Designing a minibinder against a LuxR family regulator

A tryptophan near the N terminus was the most distinctive residue of this site, presenting a broad indole ring beside a largely hydrophobic helix face. It belonged to the target, a LuxR family transcriptional regulator from Reyranella sp. CPCC 100927.

Target sequence: MRRASTAARWQSAARIEAGSNIAAVAAAFADAIAPSGYTHSVLAAFLPADRGPPPYVFFSNTPDVWRQTYLDNNMSAIDSVIAESRRRIAPFTWAELLAMRPEPPEEEPLSAFSAACGLEDGFVVPIHGPGGYVAVASLLSTRSLPSPPPEQRAWLYMLSFLAHERCRALKNVDPGGPQIEKLTARENDCLRWVAAGKSDWETGRILGIAPTTVKFHVERARRKLGAHSRTQAVARLFLRGGS

Starting minibinder, 75 residues: MSRSTRRARRLIRRLLRKIRRLERKDKSSRYYARILSFFETFALAFEGADEATIRRILRAFAESTGNPELLAIFD

Computed backbone of the complex, before any changes:
Amino acid sequence: MRRASTAARWQSAARIEAGSNIAAVAAAFADAIAPSGYTHSVLAAFLPADRGPPPYVFFSNTPDVWRQTYLDNNMSAIDSVIAESRRRIAPFTWAELLAMRPEPPEEEPLSAFSAACGLEDGFVVPIHGPGGYVAVASLLSTRSLPSPPPEQRAWLYMLSFLAHERCRALKNVDPGGPQIEKLTARENDCLRWVAAGKSDWETGRILGIAPTTVKFHVERARRKLGAHSRTQAVARLFLRGGS
Amino acid sequence: MSRSTRRARRLIRRLLRKIRRLERKDKSSRYYARILSFFETFALAFEGADEATIRRILRAFAESTGNPELLAIFD
């Protein structure tokens, strides 16, 4: 007896698309990937290739200690999953990544820590956008899983894409809160160059203004976006679709 | 191969042709061409989907590219 039908599968996808908030999308996504053996998931966005800001996390149900350790130590900067996601379009497993190259010594603490948290397997879905935008859906399991066949890879990619698009749409409607202030043209220009990795001095040279003026505009943009740091402001700018 | 799979492949191929034309003008389109080629390979993911679902998902993908010429395919 089959436990999931084609209609049930597409109903799962529709629930992701209909999620009214991030938590609802995350729950629908978790339910949709569970039949494939994935017990945990993370959906996060990473800014262009500069090693600056930490990721913007849409949702995660990984163990709290794992998530906190990862973020506190800026492990995305050394994580081969993230580096490979920037280069690849197609999804890949942790095993496939490891077969392509030996694990660098600086990643051993991450691998050991993930295993200590009970995470045995991963399926990684890169999602690319304009301007160097990359989101990564990491589907994780507490047990070793068979390599997904091509049809299952395509399905998991589709679910991850739908979850990402719904999360992005939800954040664009509510970019940092109910008090939506528009960025001025100058605030937007300054923050976009900061997102591209330019210093305030470099940005000032590009825009023909003083570095202190750039700092002022970036600080105002940060406050308007409801962000606690420049890094968070840049992430919120991307999520609003301000190309 | 089912009717839904054939329809998905047809729409994907139309998108790919348009993206390849755009790629000659703007190289950022090659990400979307490679992603659509991935979908063509795995068109079986649309097995059992009705036409409205196929069009909705592929339209969302076309919207994500930021290329308004791609949306005309869904008119």

All structures and binding effects described here were predicted by computation, and none was measured.

At the start, the binder's second helix lay against target Ile89, Ala154, Tyr157 and Met158. The following loop met the tryptophan, Trp10, and the third helix reached target Phe161 and Glu17. A script chose the swaps, all in the binder, and each mutant was made from and compared with the template, meaning the best design so far.

Mutant 1. The swaps were Ala45 to Glu, Arg56 to His and Phe61 to Ala. Ala45 had made a backbone hydrogen bond to target Arg9, Arg56 a salt bridge with target Glu17, and Phe61 a packing contact with target Phe161. The result was a large predicted loss. No reliable binding pose emerged. Losing both an ion pair and an aromatic contact may have been costly, but the effects could not be separated.

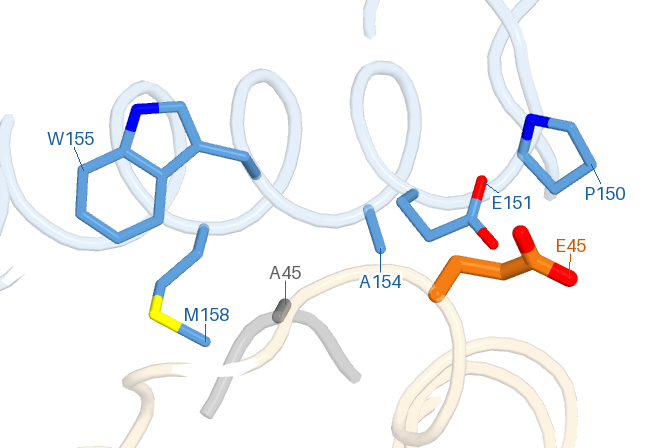
Ala45 to Glu, with the old side chain gray, the new one orange, and target residues including Glu151, Ala154 and Trp155 blue. Here and below, any dashes link polar atoms that lie close in one sampled model; the text follows the consensus of the predictions, so the two can differ.

Mutant 2. Ala45 to Glu was paired with Gly48 to Asn. The alanine had hydrogen-bonded to target Arg9, and the loop glycine had grazed target Thr6 and Trp10. Together they were predicted to be very harmful. The binder could not be placed with confidence. A glutamate may have sat poorly near target Glu151, or the loop may have needed glycine's flexibility.

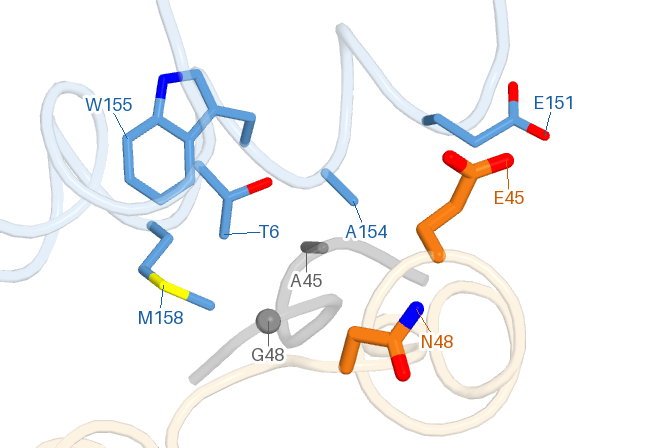
Ala45 to Glu and Gly48 to Asn, with target Thr6, Glu151 and Trp155.

Mutant 3. This combined Tyr32 to Phe, Arg56 to Pro and Ile57 to Leu. On the target, Tyr32 had brushed His128, Gly129 and Pro130, Arg56 had paired with Glu17, and Ile57 had rested against Trp10, Met158 and Leu162. A large predicted loss followed, with no dependable pose. Proline was a plausible culprit, since it lacks both arginine's charge and the backbone NH that helices rely on.

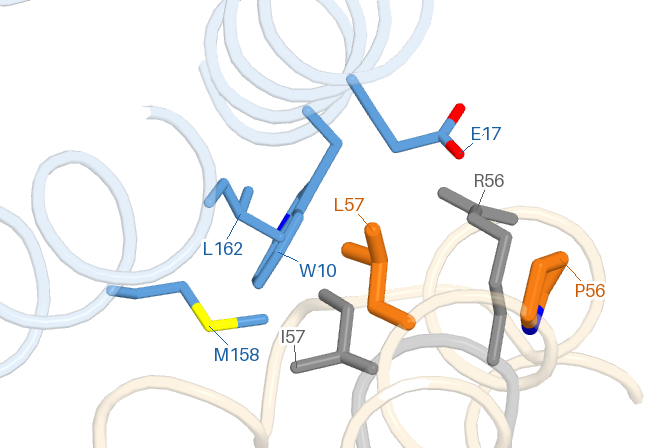
Ile57 to Leu and Arg56 to Pro, with target Trp10, Glu17, Met158 and Leu162.

Mutant 4. Leu44 to Ala shortened a second-helix side chain that had only skimmed target Arg9. It was predicted to be very harmful, and the binder's position became uncertain. So faint a contact did not explain so large an effect.

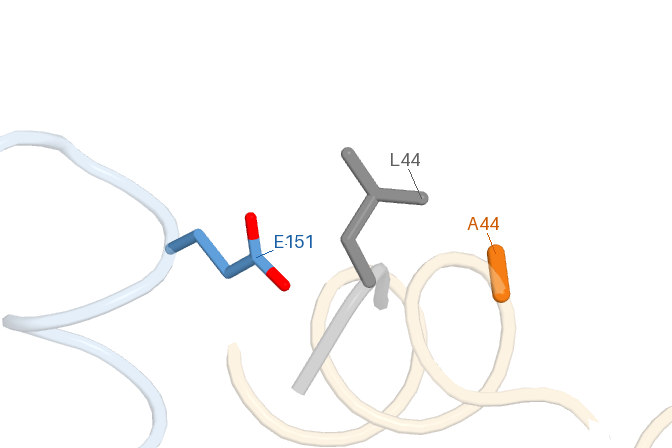
Leu44 to Ala, with target Glu151.

Mutant 5. Tyr32 to His came with Ala49 to Ser. The tyrosine had lightly touched target His128, Gly129 and Pro130, while the loop alanine had leaned on target Trp10. The predicted loss was large, and no trustworthy complex was obtained. A polar hydroxyl may have suited the indole less well than a methyl, though the histidine could also have contributed.

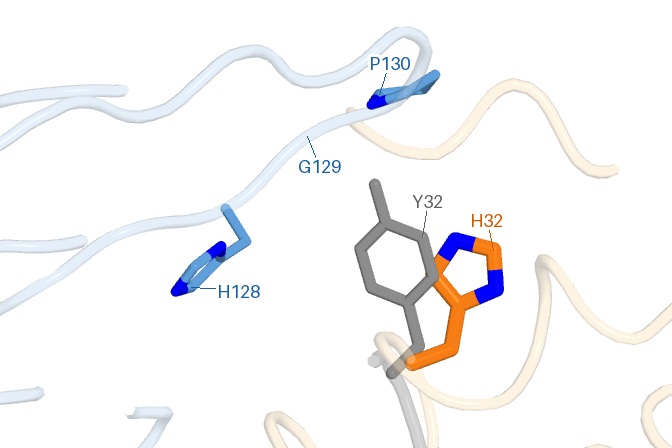
Tyr32 to His, with target His128, Gly129 and Pro130.

Mutant 6. The swaps were Phe39 to Ala, where the ring had lain against target Tyr157 and Met158, and Ala49 to Leu, at the contact with target Trp10. They were predicted to be very harmful. The pose was unresolved, perhaps because hydrophobic surface was removed in one place while a close fit was disturbed in another.

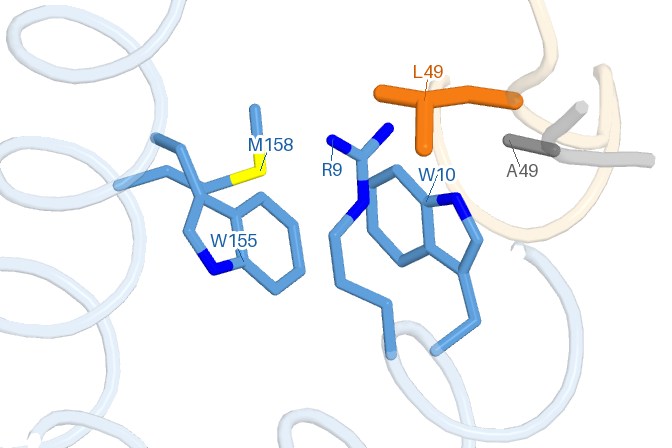
Ala49 to Leu, with target Arg9, Trp10, Trp155 and Met158.

Mutant 7. Phe39 to Asp, Phe42 to Glu and Ala49 to Phe were made together. On the target, Phe39 had covered Tyr157 and Met158, Phe42 had met Pro150 and Ala154, and Ala49 had touched Trp10. This brought a large predicted loss and no credible pose. Carboxylates are expensive to bury, so they were probably poor replacements for rings on this nonpolar face.

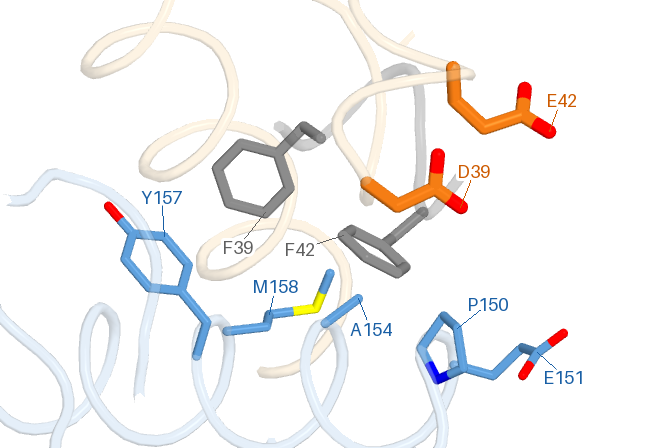
Phe42 to Glu and Phe39 to Asp, with target Pro150, Ala154, Tyr157 and Met158.

Mutant 8. Phe38 to Leu accompanied Ala49 to Met. Phe38 had nestled among target Pro91, Ala154 and Tyr157, and Ala49 against target Trp10. The pair was predicted to be very harmful, leaving the binding arrangement in doubt. Both replacements were hydrophobic, which suggested that shape mattered at one or both positions.

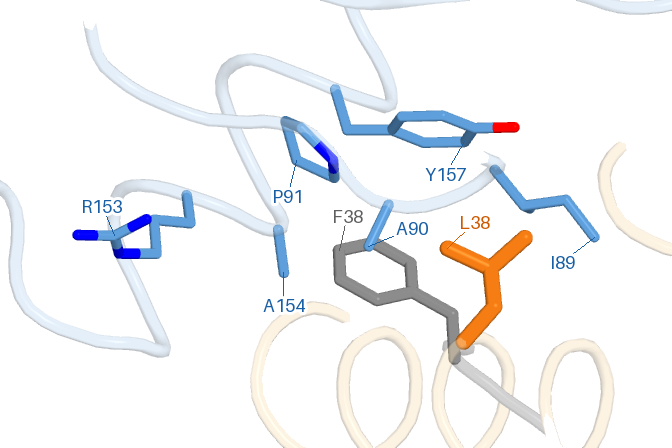
Phe38 to Leu, with target Ile89, Pro91, Ala154 and Tyr157.

Mutant 9. Ala49 to Tyr changed only the loop residue resting on target Trp10. It gave a large predicted loss, again without a reliable pose. Alanine's methyl probably made a close fit that was easily upset, a reading consistent with the earlier mutants at this position.

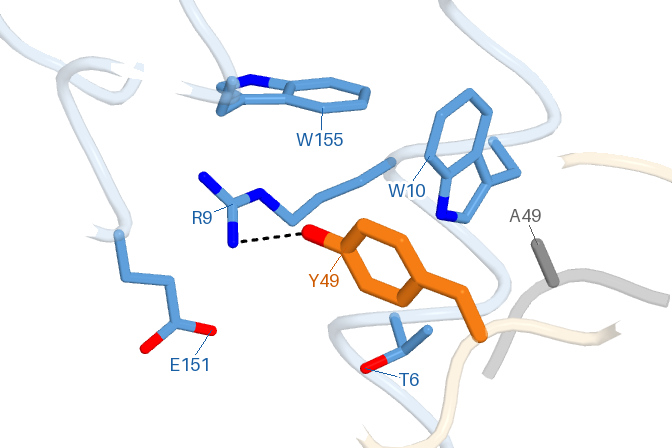
Ala49 to Tyr, with target Thr6, Arg9, Trp10 and Trp155.

Mutant 10. Glu47 to Tyr was combined with Ala49 to Tyr. Both old residues had engaged target Trp10, Glu47 through a backbone hydrogen bond and Ala49 through packing. The combination was predicted to be harmful, though less so than Ala49 to Tyr alone. The pose remained uncertain, so no contact could explain the milder loss. The starting design was still the template.

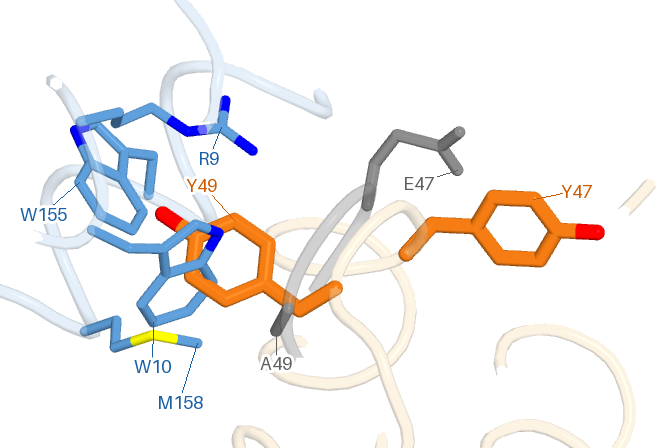
Ala49 to Tyr and Glu47 to Tyr, with target Arg9, Trp10, Trp155 and Met158.

Mutant 11. Thr65 to Gln lengthened a third-helix residue that had just reached target Pro130. The predicted gain was large, and this mutant became the template. Gln65 hydrogen-bonded to the backbone of target His128, and the binder shifted. Its Leu44 now met target Pro150 and its Ala45 met target Trp155 and Met158, while its Tyr31 left target Ile89 and His128 and its Phe38 left target Pro91. The longer amide probably reached an anchor that threonine could not.

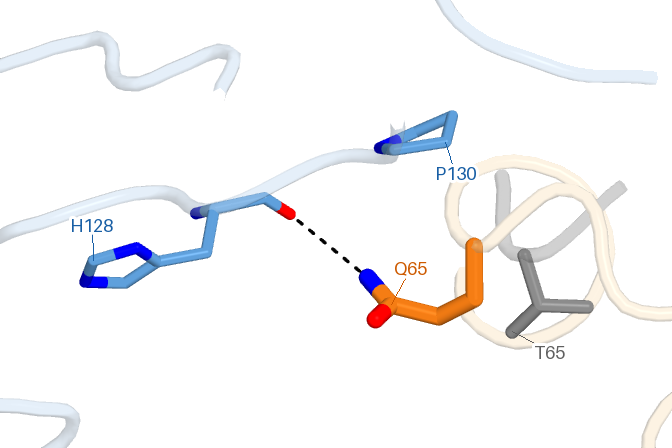
Thr65 to Gln, with target His128 and Pro130.

Mutant 12. Ile57 to Ala and Ala60 to Met redistributed bulk along the third helix. Ile57 had contacted target Trp10 and Leu162, and Ala60 had contacted target Phe161. The swaps were predicted to be very harmful, and the binder found no convincing position. Lost isoleucine packing was a possible cause, but the methionine's share was unknown.

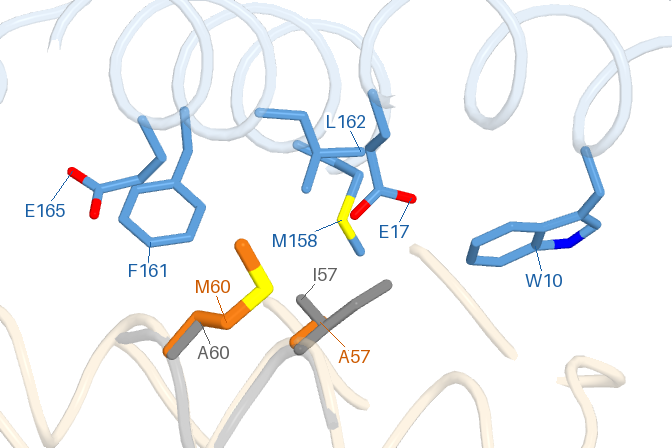
Ile57 to Ala and Ala60 to Met, with target Trp10, Phe161 and Leu162.

Mutant 13. Ala49 to Gly and Phe61 to Leu altered residues lying against target Trp10 and Phe161, respectively. A large predicted loss resulted. In a shifted pose, Gly49 had no stable partner and Leu61 merely grazed target Ile89. Binder Ile35 gained contact with that isoleucine, but binder Phe42, Leu44 and Ala45 lost target Met158, Pro150 and Trp155, respectively. The smaller residues seemed unable to hold the target's rings.

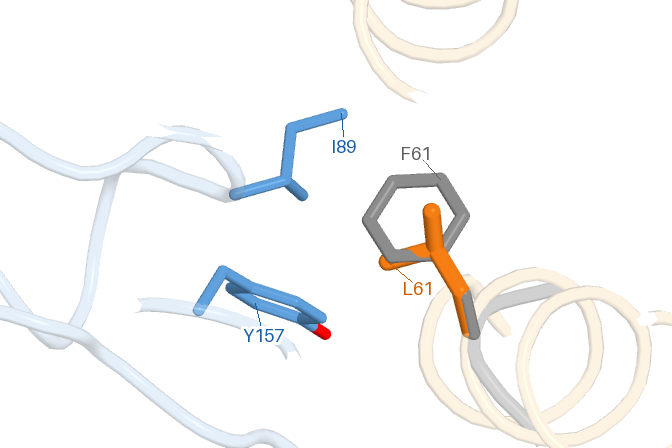
Phe61 to Leu, with target Ile89 and Tyr157.

Mutant 14. Arg34 to Tyr replaced a second-helix residue that had packed against target Ile89. It was predicted to be harmful. Yet Tyr34 kept that contact, lay against target His128 and hydrogen-bonded to its backbone, while binder Thr41 gained target Ala154. The contacts did not explain the loss, a warning against judging a design by added contacts alone.

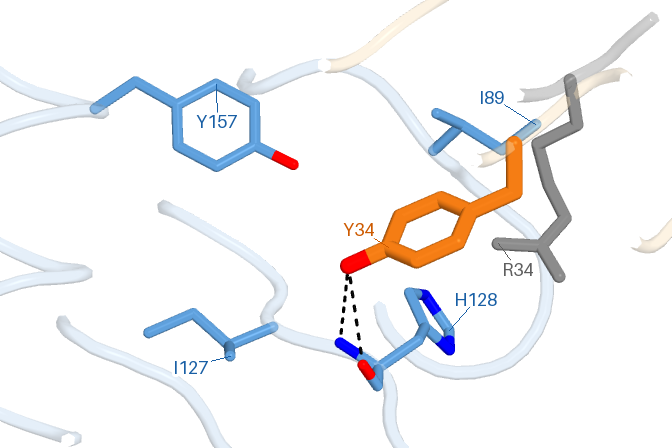
Arg34 to Tyr, with target Ile89, His128 and Tyr157.

Mutant 15. Gly48 to Asn was tried alone, at the loop position that had brushed target Thr6 and Trp10. The predicted loss was large. Asn48 made no lasting contact and the binder moved. Its Arg34, Ser37 and Phe38 gained target His128, Ile89 and Phe161, respectively, but its Leu44 lost target Pro150 and its Ala45 lost target Trp155 and Met158. Glycine probably allowed a turn that kept these neighbors seated.

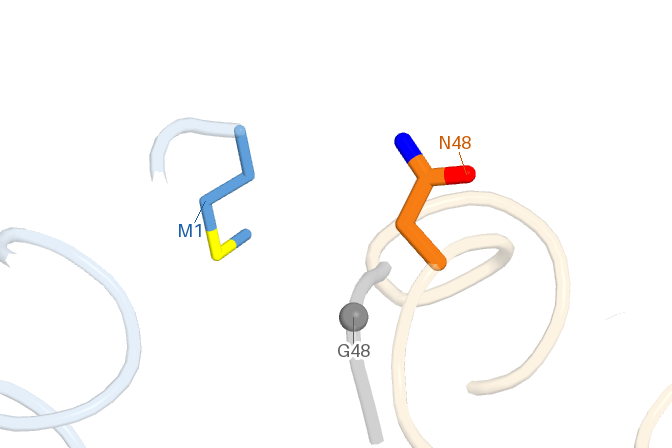
Gly48 to Asn, with target Met1.

Mutant 16. The swaps were Ala8 to Gly in the first helix, Lys27 to Pro in a loop and Ser37 to Phe in the second helix. None of the old residues had touched the target consistently. The set was predicted to be helpful, and all three entered the template. Gly8 and Pro27 had no steady partners, whereas Phe37 settled against target Ile89, Ala90, Pro91 and Tyr157. Binder Arg30 hydrogen-bonded to the backbone of target Arg87, and binder Arg34 and Phe38 gained target His128 and Met158, respectively. Binder Ala45 lost target Trp155, and binder Ile57 lost target Trp10 and Leu162. Covering a nonpolar patch with a ring was a likely benefit, though no swap was isolated.

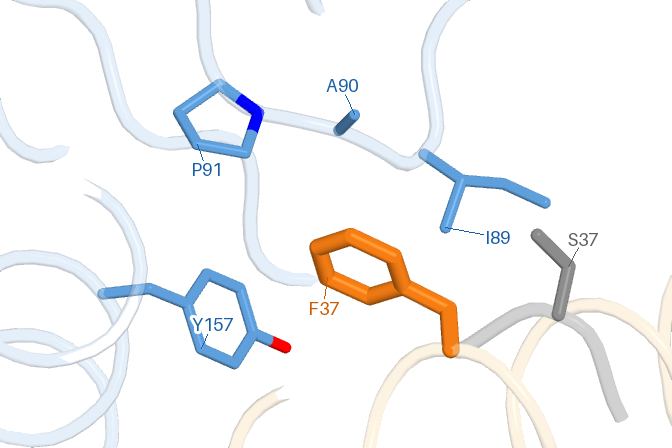
Ser37 to Phe, with target Ile89, Ala90, Pro91 and Tyr157.

Mutant 17. Phe61 to Trp enlarged the ring that had rested on target Phe161. This was predicted to be harmful. Trp61 kept the contact and binder Ile57 regained target Trp10, but binder Ser64 lost target Phe161. Given the earlier mutants carrying alanine or leucine here, phenylalanine may have offered the closest fit.

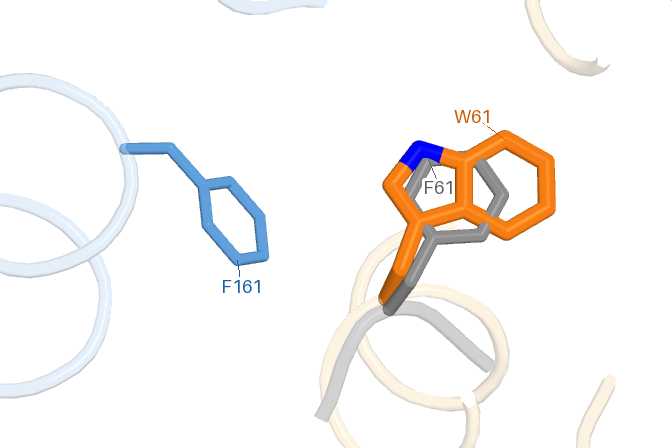
Phe61 to Trp, with target Phe161.

Mutant 18. Ser28 to Glu was paired with Ala60 to Leu. The loop serine had lacked a steady partner, and in this template the alanine had only skimmed target Phe161 and Glu165. The outcome was a predicted gain, and both swaps were kept. Glu28 made no consistent contact, while Leu60 packed against both target residues. Leucine plausibly filled a gap, although a contribution from the new charge could not be excluded.

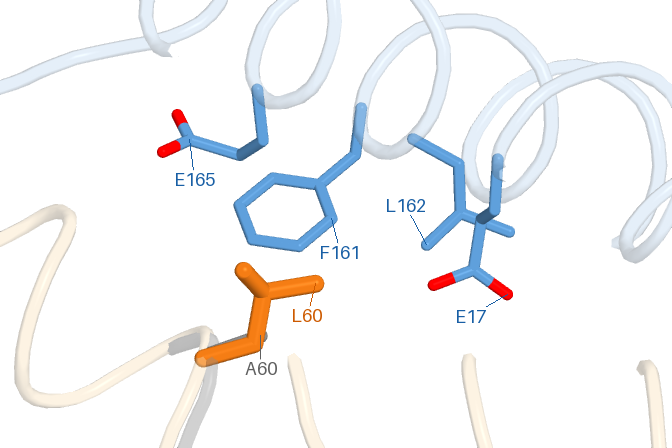
Ala60 to Leu, with target Glu17, Phe161, Leu162 and Glu165.

Mutant 18 was the best design overall, a large predicted gain over the start with a confidently modelled interface. It carried Ala8 to Gly, Lys27 to Pro, Ser28 to Glu, Ser37 to Phe, Ala60 to Leu and Thr65 to Gln.

Final sequence: MSRSTRRGRRLIRRLLRKIRRLERKDPESRYYARILFFFETFALAFEGADEATIRRILRLFAESQGNPELLAIFD

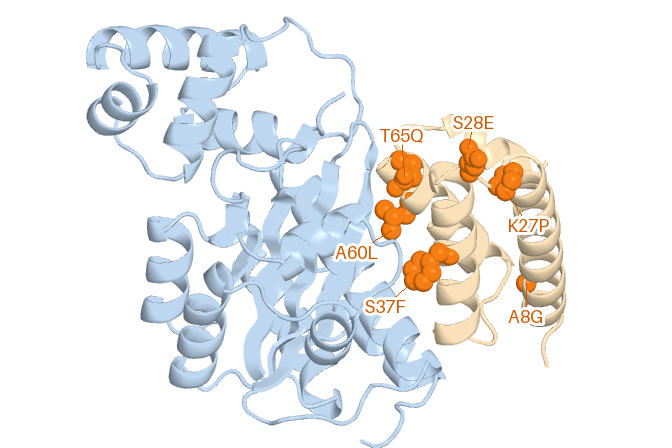
The final complex, with the target pale blue, the binder pale orange and side chains that differ from the start as orange spheres.

The predictions favored a broad hydrophobic face on the binder. Its Phe37 covered target Ile89 to Pro91, while its Phe38, Thr41, Leu44 and small Ala45 lined the target helix from Pro150 to Phe161. Binder Phe42, Phe46, Ala49 and Thr53 gathered around target Trp10, and binder Leu60, Phe61 and Ser64 around target Phe161. Long polar side chains suited the edges, where binder Gln65 and Arg30 reached the backbones of target His128 and Arg87, and binder Arg56 paired with target Glu17.

The predictions also favored keeping the binder's Gly48, Ala49, Leu44, Arg34 and Phe61, since a single swap at each gave a loss. With less certainty, because the swaps came in groups, they argued against acidic residues on the hydrophobic face, proline within the third helix and trimming large nonpolar side chains at the interface.